# Side-chain replacements in a minibinder against a lipocalin-family protein

The target is a lipocalin/cytosolic fatty-acid binding domain-containing protein from Neoheterodontei.

Target sequence: MKDLVGKWKLDWDRNDNFEEYLKAVGLNILFRKAGKAVVPTEVIEQVDDDTWSLYVTASVRHSHLKFRFGEEVHETTMDGRKCVSTFSVNDDGVLVQYQRSLNPSVPDTVITRKRSSSNLFIQEYEAVGTKVKSTRKFIRLES

Starting binder sequence: MTNAEKIQLLIDFLKRQLEVVKDDPKDVEIIELAIFALTGIKESGNPELIKDAAKHGADYIRQDLGSQKVLNLLDRHAEEYLNQ

The two are predicted to dock like this:
Amino acid sequence: MKDLVGKWKLDWDRNDNFEEYLKAVGLNILFRKAGKAVVPTEVIEQVDDDTWSLYVTASVRHSHLKFRFGEEVHETTMDGRKCVSTFSVNDDGVLVQYQRSLNPSVPDTVITRKRSSSNLFIQEYEAVGTKVKSTRKFIRLES
Amino acid sequence: MTNAEKIQLLIDFLKRQLEVVKDDPKDVEIIELAIFALTGIKESGNPELIKDAAKHGADYIRQDLGSQKVLNLLDRHAEEYLNQ
């Protein structure tokens, strides 16, 4: 988990299948096209021994989650979905976010975050109950 | 007018409509998300996405708005400024 600490920017050229993921979670055409254009920055910090911070900025919007493992946090996604997320770390040090949709017509999402190298982390999205997965790659800033 | 300028006019129009719909949280959210999406497309510099949004952005937004007043104004805006 500590190896994910840092400031990370989406590598625009190394997205896979993100538009199909957005379609699976019910986003309209405008937002699916914006998903091909918006380049978020993610900042991951440890606030104290038990508490972590995920700060996401993209264009004119931002979100900030403070979380403890196993504890539910309410969020509105950057694309407007109302969700309740729970974070955990698996045995491989992968950060797992189970993002439960409050709209029953929209699938839940599992988001995984794994550092692949010193300057690359991989974010994987799965629309639960579908076969739709997406991978997004982030590069470390100012290291 | 350039396609990026047409998108900015649509963004500016949407910002003005926030006061019109201020008492409808659903329409406020839809407009704020549309502004976010259009701004991201404009900032990307991607000419195909920018051209598509300049031509069709108003139509994409129309599907989600629940205010007939805003929909009528959006149609007028698109006809006057986005069809050039």

All structures and outcomes described here are computed predictions, not experimental measurements.

## Trial 1

The starting binder, the first working design, receives L33I, A34G, I41L and I61F. L33 lies against target F31, R61, D79 and G80, A34 grazes target L30 and F31, I41 meets target K33 and A34, and I61 meets target L30. Predicted binding strength shrinks sharply. I33 loses target R61, and binder L49 loses target K36. Isoleucine's branching and glycine's flexibility may unsettle helix 2, but their effects cannot be separated.

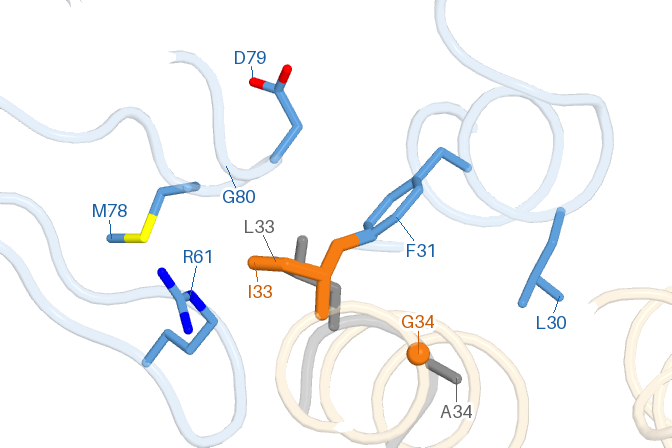
L33I and A34G near target L30, F31 and R61, with old side chains gray, new ones orange and target residues blue. The close-ups each come from a single predicted structure, whose polar contacts are dashed; some don't hold up in repeat predictions, and the text doesn't count them.

## Trial 2

E43K and D64E replace hydrogen-bond partners of target S59 and N28, respectively; L49Y faces target K36 and A37, and I61L faces target L30. Affinity probably sinks below that of the working design. Y49 and L61 keep their neighbors, but both hydrogen bonds disappear, which may account for the decline.

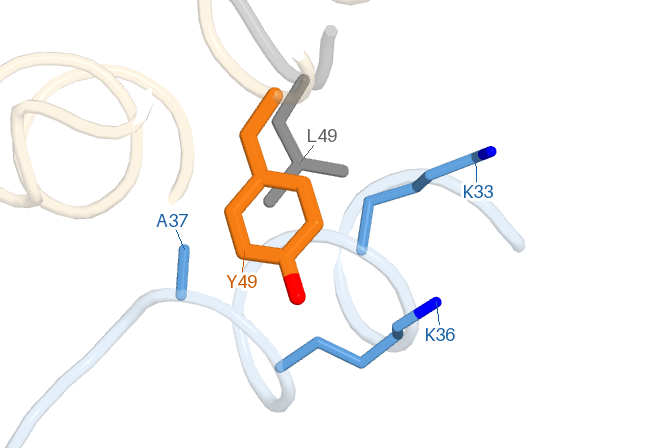
L49Y beside target K33, K36 and A37.

## Trial 3

Among K15E, F36W, H56D and L65V, only F36W alters a steady contact: F36 nestles among target V38, A58, S59, V60, R61 and M78. The combination impairs modelled binding. W36 reaches target A34 and D79 and hydrogen-bonds to the target A58 backbone, but leaves S59, while binder L49 loses target K36. These mixed changes do not clearly explain the result.

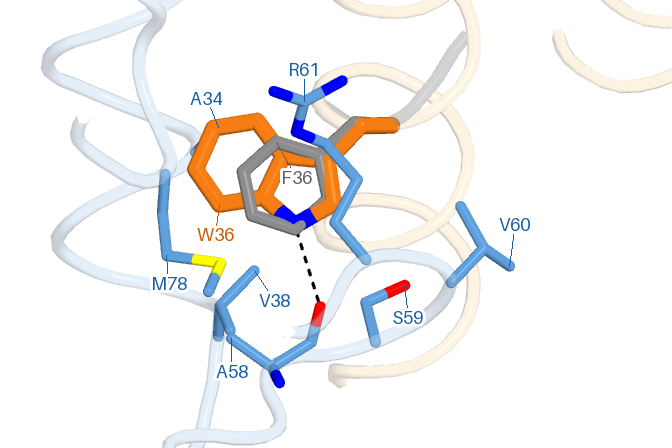
F36W among target V38, A58, R61 and M78.

## Trial 4

L33Y and F36Y alter the residues flanking target R61, while E43L and D64E replace the partners of target S59 and N28. Against the working design, computed binding is judged far worse. Y33 retains only target F31, Y36 only target V60 and R61, and both hydrogen bonds vanish, as does binder E29's salt bridge to target K82. A bulky ring at position 33 may displace helix 2.

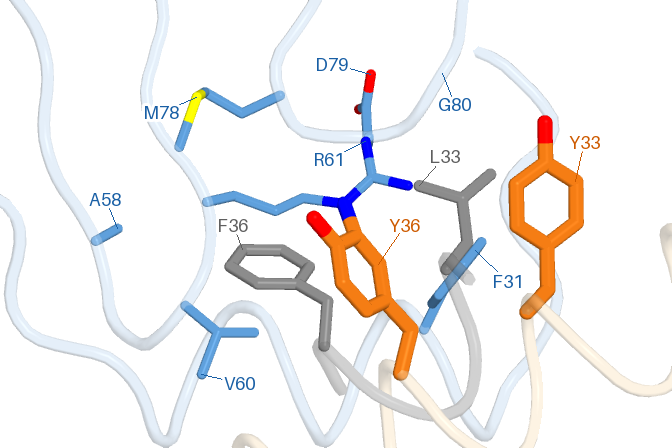
F36Y and L33Y near target F31, V60 and R61.

## Trial 5

L33N and F36Q put amides at the hydrophobic contacts with target F31 and M78, and D52Q neutralizes a salt-bridge partner of target K33. Expected binding strength falls steeply. The binder can no longer be placed reliably, plausibly because polar side chains cover this greasy surface poorly.

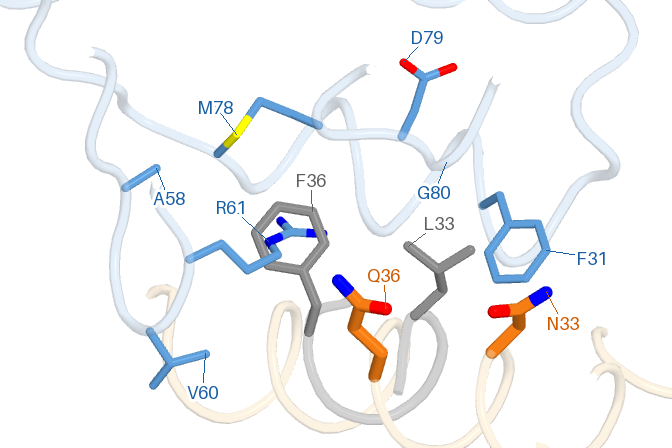
F36Q and L33N with target F31, R61 and M78.

## Trial 6

A37L, I41Y, D52W and D64H all add bulk. A37 touches target L30 and F31, I41 and D52 meet target K33, and D64 bonds to target N28. Affinity probably drops far below that of the working design. No dependable binding arrangement emerges, so crowding against the target's helix is only a possible explanation.

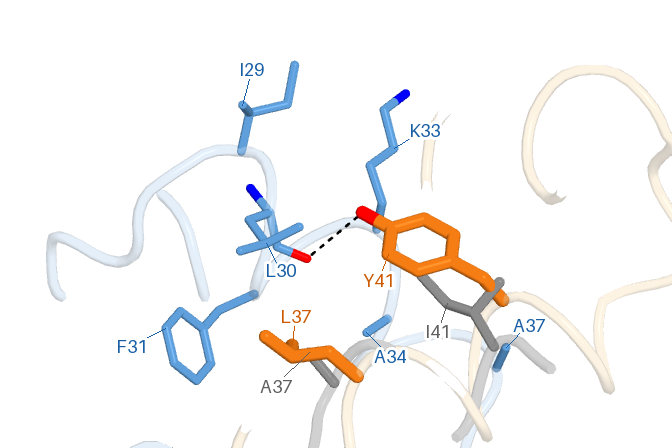
I41Y and A37L along target L30, F31, K33 and A34.

## Trial 7

L33V and A37G trim two contacts with target F31, while G40R adds a long side chain where glycine skims target A37, V38 and S59. The set greatly impairs predicted binding. The binder's position becomes uncertain; lost hydrophobic contact and an obstructing arginine could both contribute.

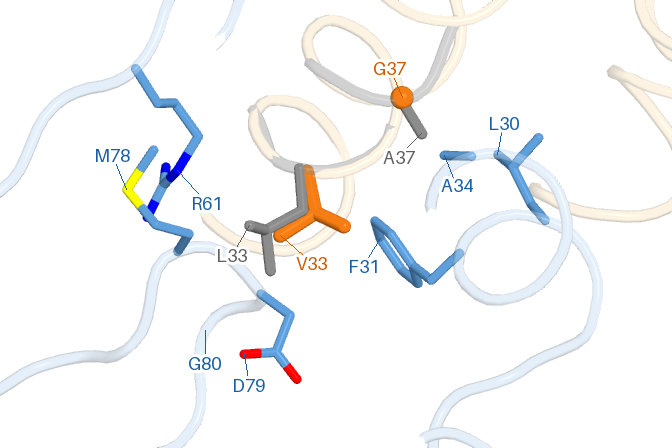
L33V and A37G near target L30 and F31, with the variant overlaid on the earlier design's pose.

## Trial 8

The replacements are K26E, F36Y, T39V and H77F. F36 occupies the site around target V38 and M78, T39 touches target V60, and the other two have no stable partner. Modelled binding is judged better, and all four enter the working design.

Y36 keeps most of the ring's contacts, and both it and binder G40 gain backbone hydrogen bonds with target S59. V39 offers target V60 a wholly nonpolar neighbor. Closer seating of helix 2 may explain the gain. F36Y also appears in trial 4, suggesting that its companions there drive that loss.

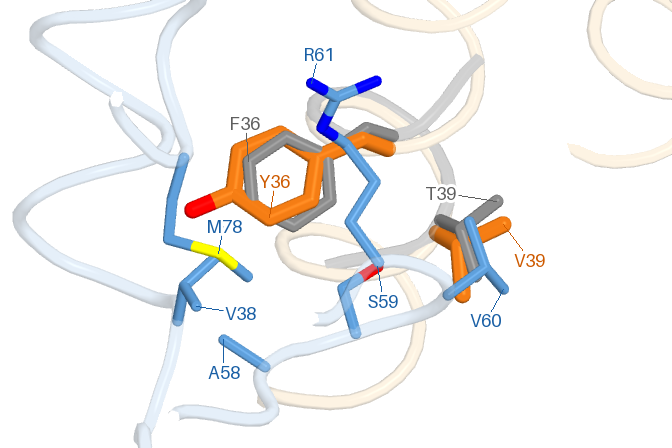
F36Y and T39V beside target V38, S59, V60 and M78.

## Trial 9

L49Q, Y60F and D64T alter helix 3, where L49 touches target K33, K36 and A37, Y60 touches target I29, L30 and K33, and D64 bonds to target N28. Predicted binding strength shrinks. Q49 and T64 make only glancing contact, F60 leaves target K33, and binder D52 loses its salt bridge. Helix 3 seems to loosen along its length.

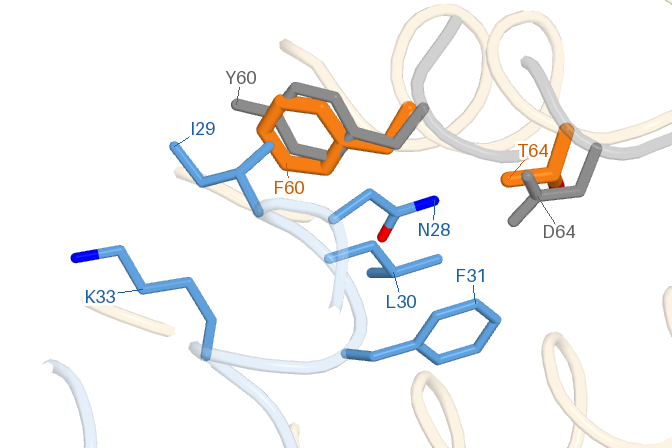
Y60F and D64T near target N28, I29, L30 and K33.

## Trial 10

H56D, G57A and G66K change three residues with no persistent target contact. Affinity is predicted to rise far above that of the working design, and all three are carried forward.

D56 rests against target I29 and L30 and takes over the salt bridge to target K33 from binder D52. A57 sets a methyl group against target L30, binder Y60 shifts from target I29 to F31, and K66 remains unengaged. Since H56D makes no such contacts in trial 3, it may depend on its surroundings, perhaps on alanine steadying helix 3.

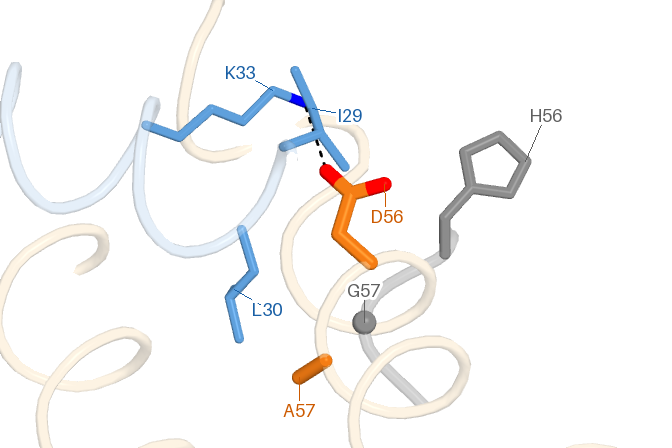
H56D and G57A facing target I29, L30 and K33, with the old binder overlaid on the new pose.

## Trial 11

V39P, L49F, D52N and A57E come together. V39 touches target V60, L49 spans target K33, K36 and A37, D52 brushes target K33, and A57 meets target L30. The set severely impairs computed binding. The complex has no trustworthy geometry; proline may distort helix 2, and glutamate would bring charge against a leucine.

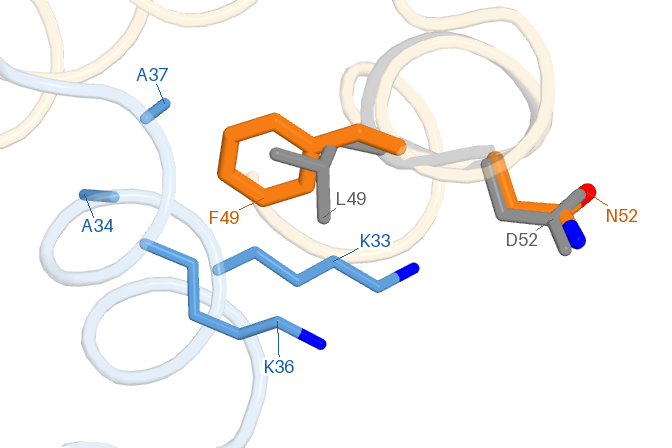
L49F and D52N near target K33, K36 and A37, with the variant overlaid on the earlier design's pose.

## Trial 12

S44T alters a contact with target A37, D56S replaces the partner of target K33, and Y60N removes a ring from target L30 and F31. Predicted binding is judged worse. T44 keeps its contact, and hydrogen bonds form from N60 to target N28 and from binder L49 to target K33. These apparently cannot offset the lost salt bridge and reduced hydrophobic cover.

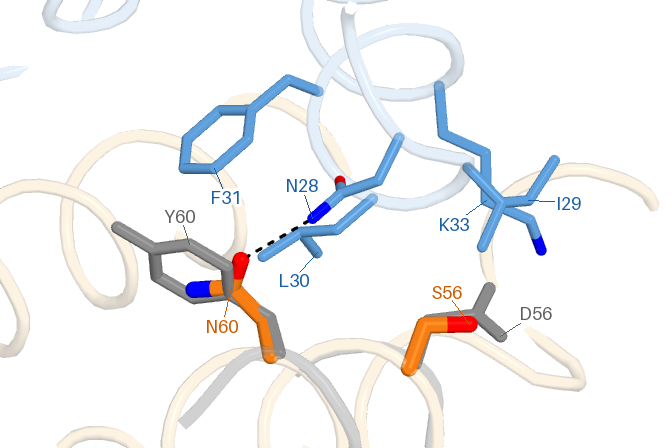
Y60N and D56S beside target N28, L30, F31 and K33.

## Trial 13

E29L replaces the salt-bridge partner of target K82, L33I reshapes the contact around target F31, and L49H alters that with target K33, K36 and A37. Modelled binding strength drops sharply. L29 touches target T76, I33 keeps leucine's partners, H49 retains only target K33, and binder E32 pairs with target R61. Reduced contact at position 49 may matter, as may isoleucine's shape, shared with trial 1.

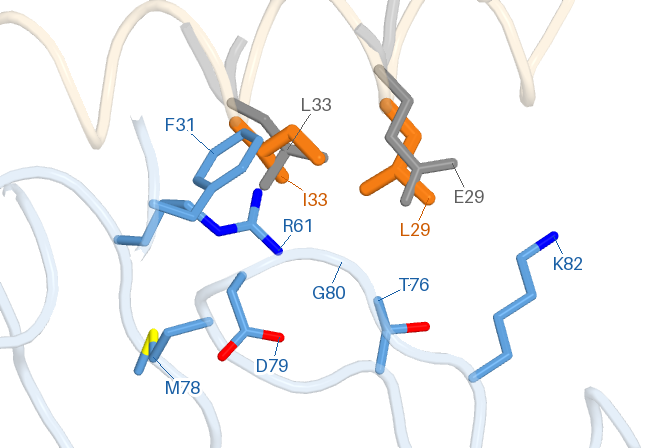
L33I and E29L near target F31, R61, T76 and K82.

## Trial 14

This trial combines L33H, Y36M, G40W and Q63H. L33 and Y36 flank target R61, Y36 and G40 bond to target S59, and Q63 grazes target N28. Affinity probably falls far below that of the working design. W40 occupies much of the former tyrosine site, while M36 holds only target R61, H33 only target F31 and G80, and H63 nothing steadily. Tryptophan here seems unable to replace the earlier fit.

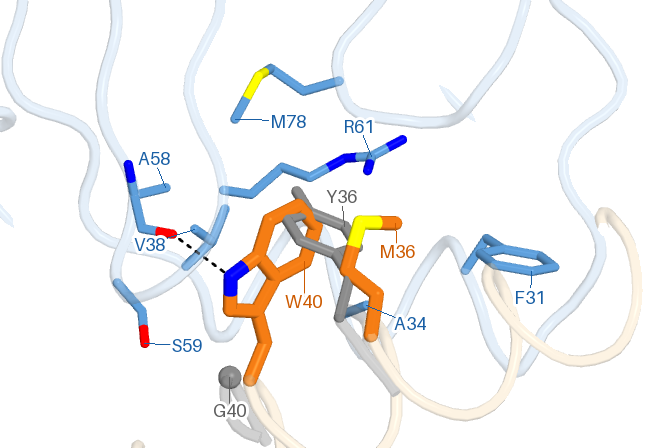
Y36M and G40W among target V38, A58, R61 and M78.

## Trial 15

E32H and Y36K change a marginal and a close neighbor of target R61, while A37I and A57T enlarge two alanines touching target L30. Together they greatly impair expected binding. No reliable placement is found. Lysine may repel the target arginine, and branched side chains may not fit the alanine sites.

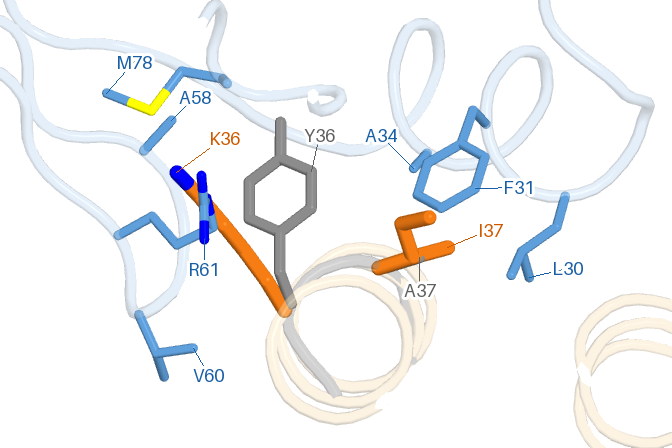
Y36K and A37I near target L30, F31 and R61, with the variant overlaid on the earlier design's pose.

## Trial 16

E29L, L33M, I35L and S44L replace residues that meet, respectively, target K82, the F31 patch, V60 (lightly) and A37. Computed binding is judged far worse. M33 and L44 keep their partners, but the bridge to target K82 disappears and binder D56 leaves target I29. These modest changes do not explain so large a loss.

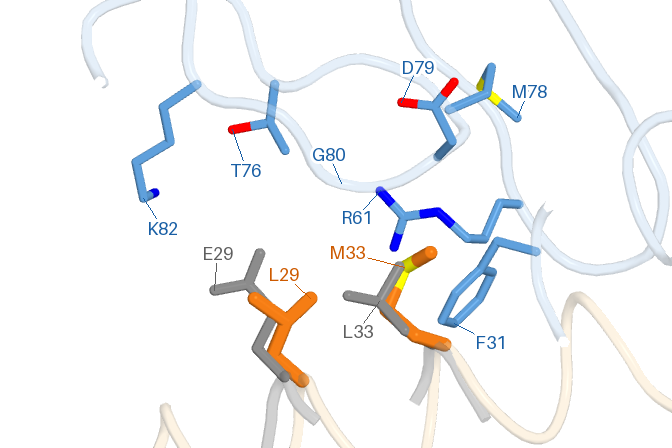
L33M and E29L beside target F31, R61 and K82.

## Trial 17

E29L is joined by E48T and D56E. E29 pairs with target K82, E48 brushes target K33, and D56 pairs with that same K33. Affinity probably stays level, and the working design is retained. E56 preserves the salt bridge but leaves target L30, while binder L49 and K51 gain backbone hydrogen bonds with target K33. L29 makes little contact, so the bridge to target K82 seems dispensable, unless these gains mask its loss.

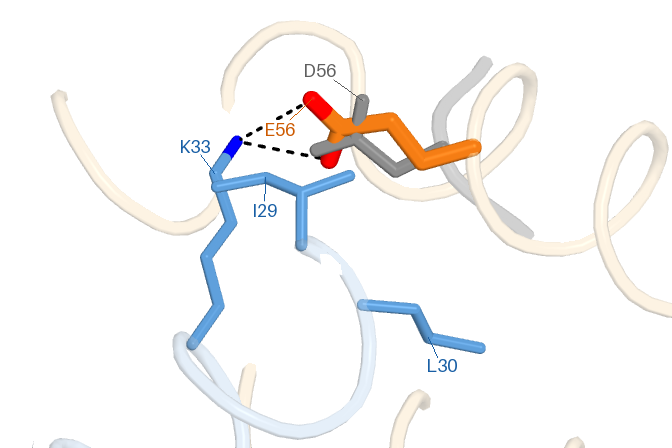
D56E facing target I29, L30 and K33.

## What the predictions favor

The best design comes from trial 10 and carries K26E, F36Y, T39V, H56D, G57A, G66K and H77F. It is predicted to bind far better than the starting binder, through a confidently modelled interface.

Final binder sequence: MTNAEKIQLLIDFLKRQLEVVKDDPEDVEIIELAIYALVGIKESGNPELIKDAAKDAADYIRQDLKSQKVLNLLDRFAEEYLNQ

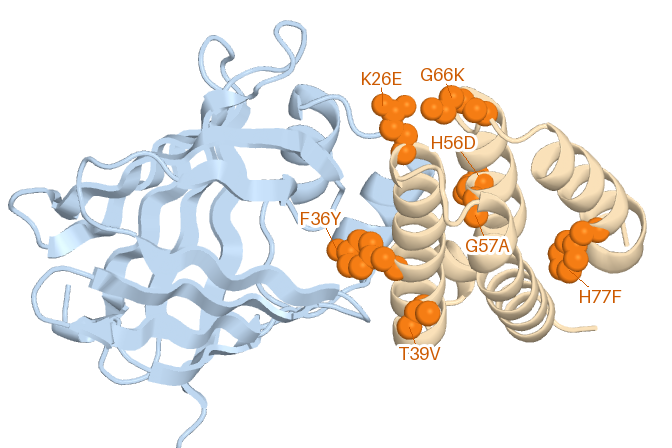
The final complex, with the target pale blue, the binder pale orange and side chains that differ from the start as orange spheres.

Because replacements always come in groups, individual preferences are inferences. On binder helix 2, the predictions favor leucine at 33 against target F31, tyrosine or phenylalanine at 36 near target V38 and M78, and valine at 39 beside target V60. Small residues at 37 and 40 appear to allow close approach, while binder I41 and S44 rest against the target's helix.

On helix 3, they favor leucine at 49, an acidic residue at 56 to pair with target K33, and alanine at 57 with tyrosine at 60 to cover target L30.

They disfavor replacing binder L33, since every variant that does so fares far worse. Nonaromatic residues at 36, bulk at 37 or 40, proline within helix 2 and glutamate or threonine at 57 likewise accompany large predicted losses.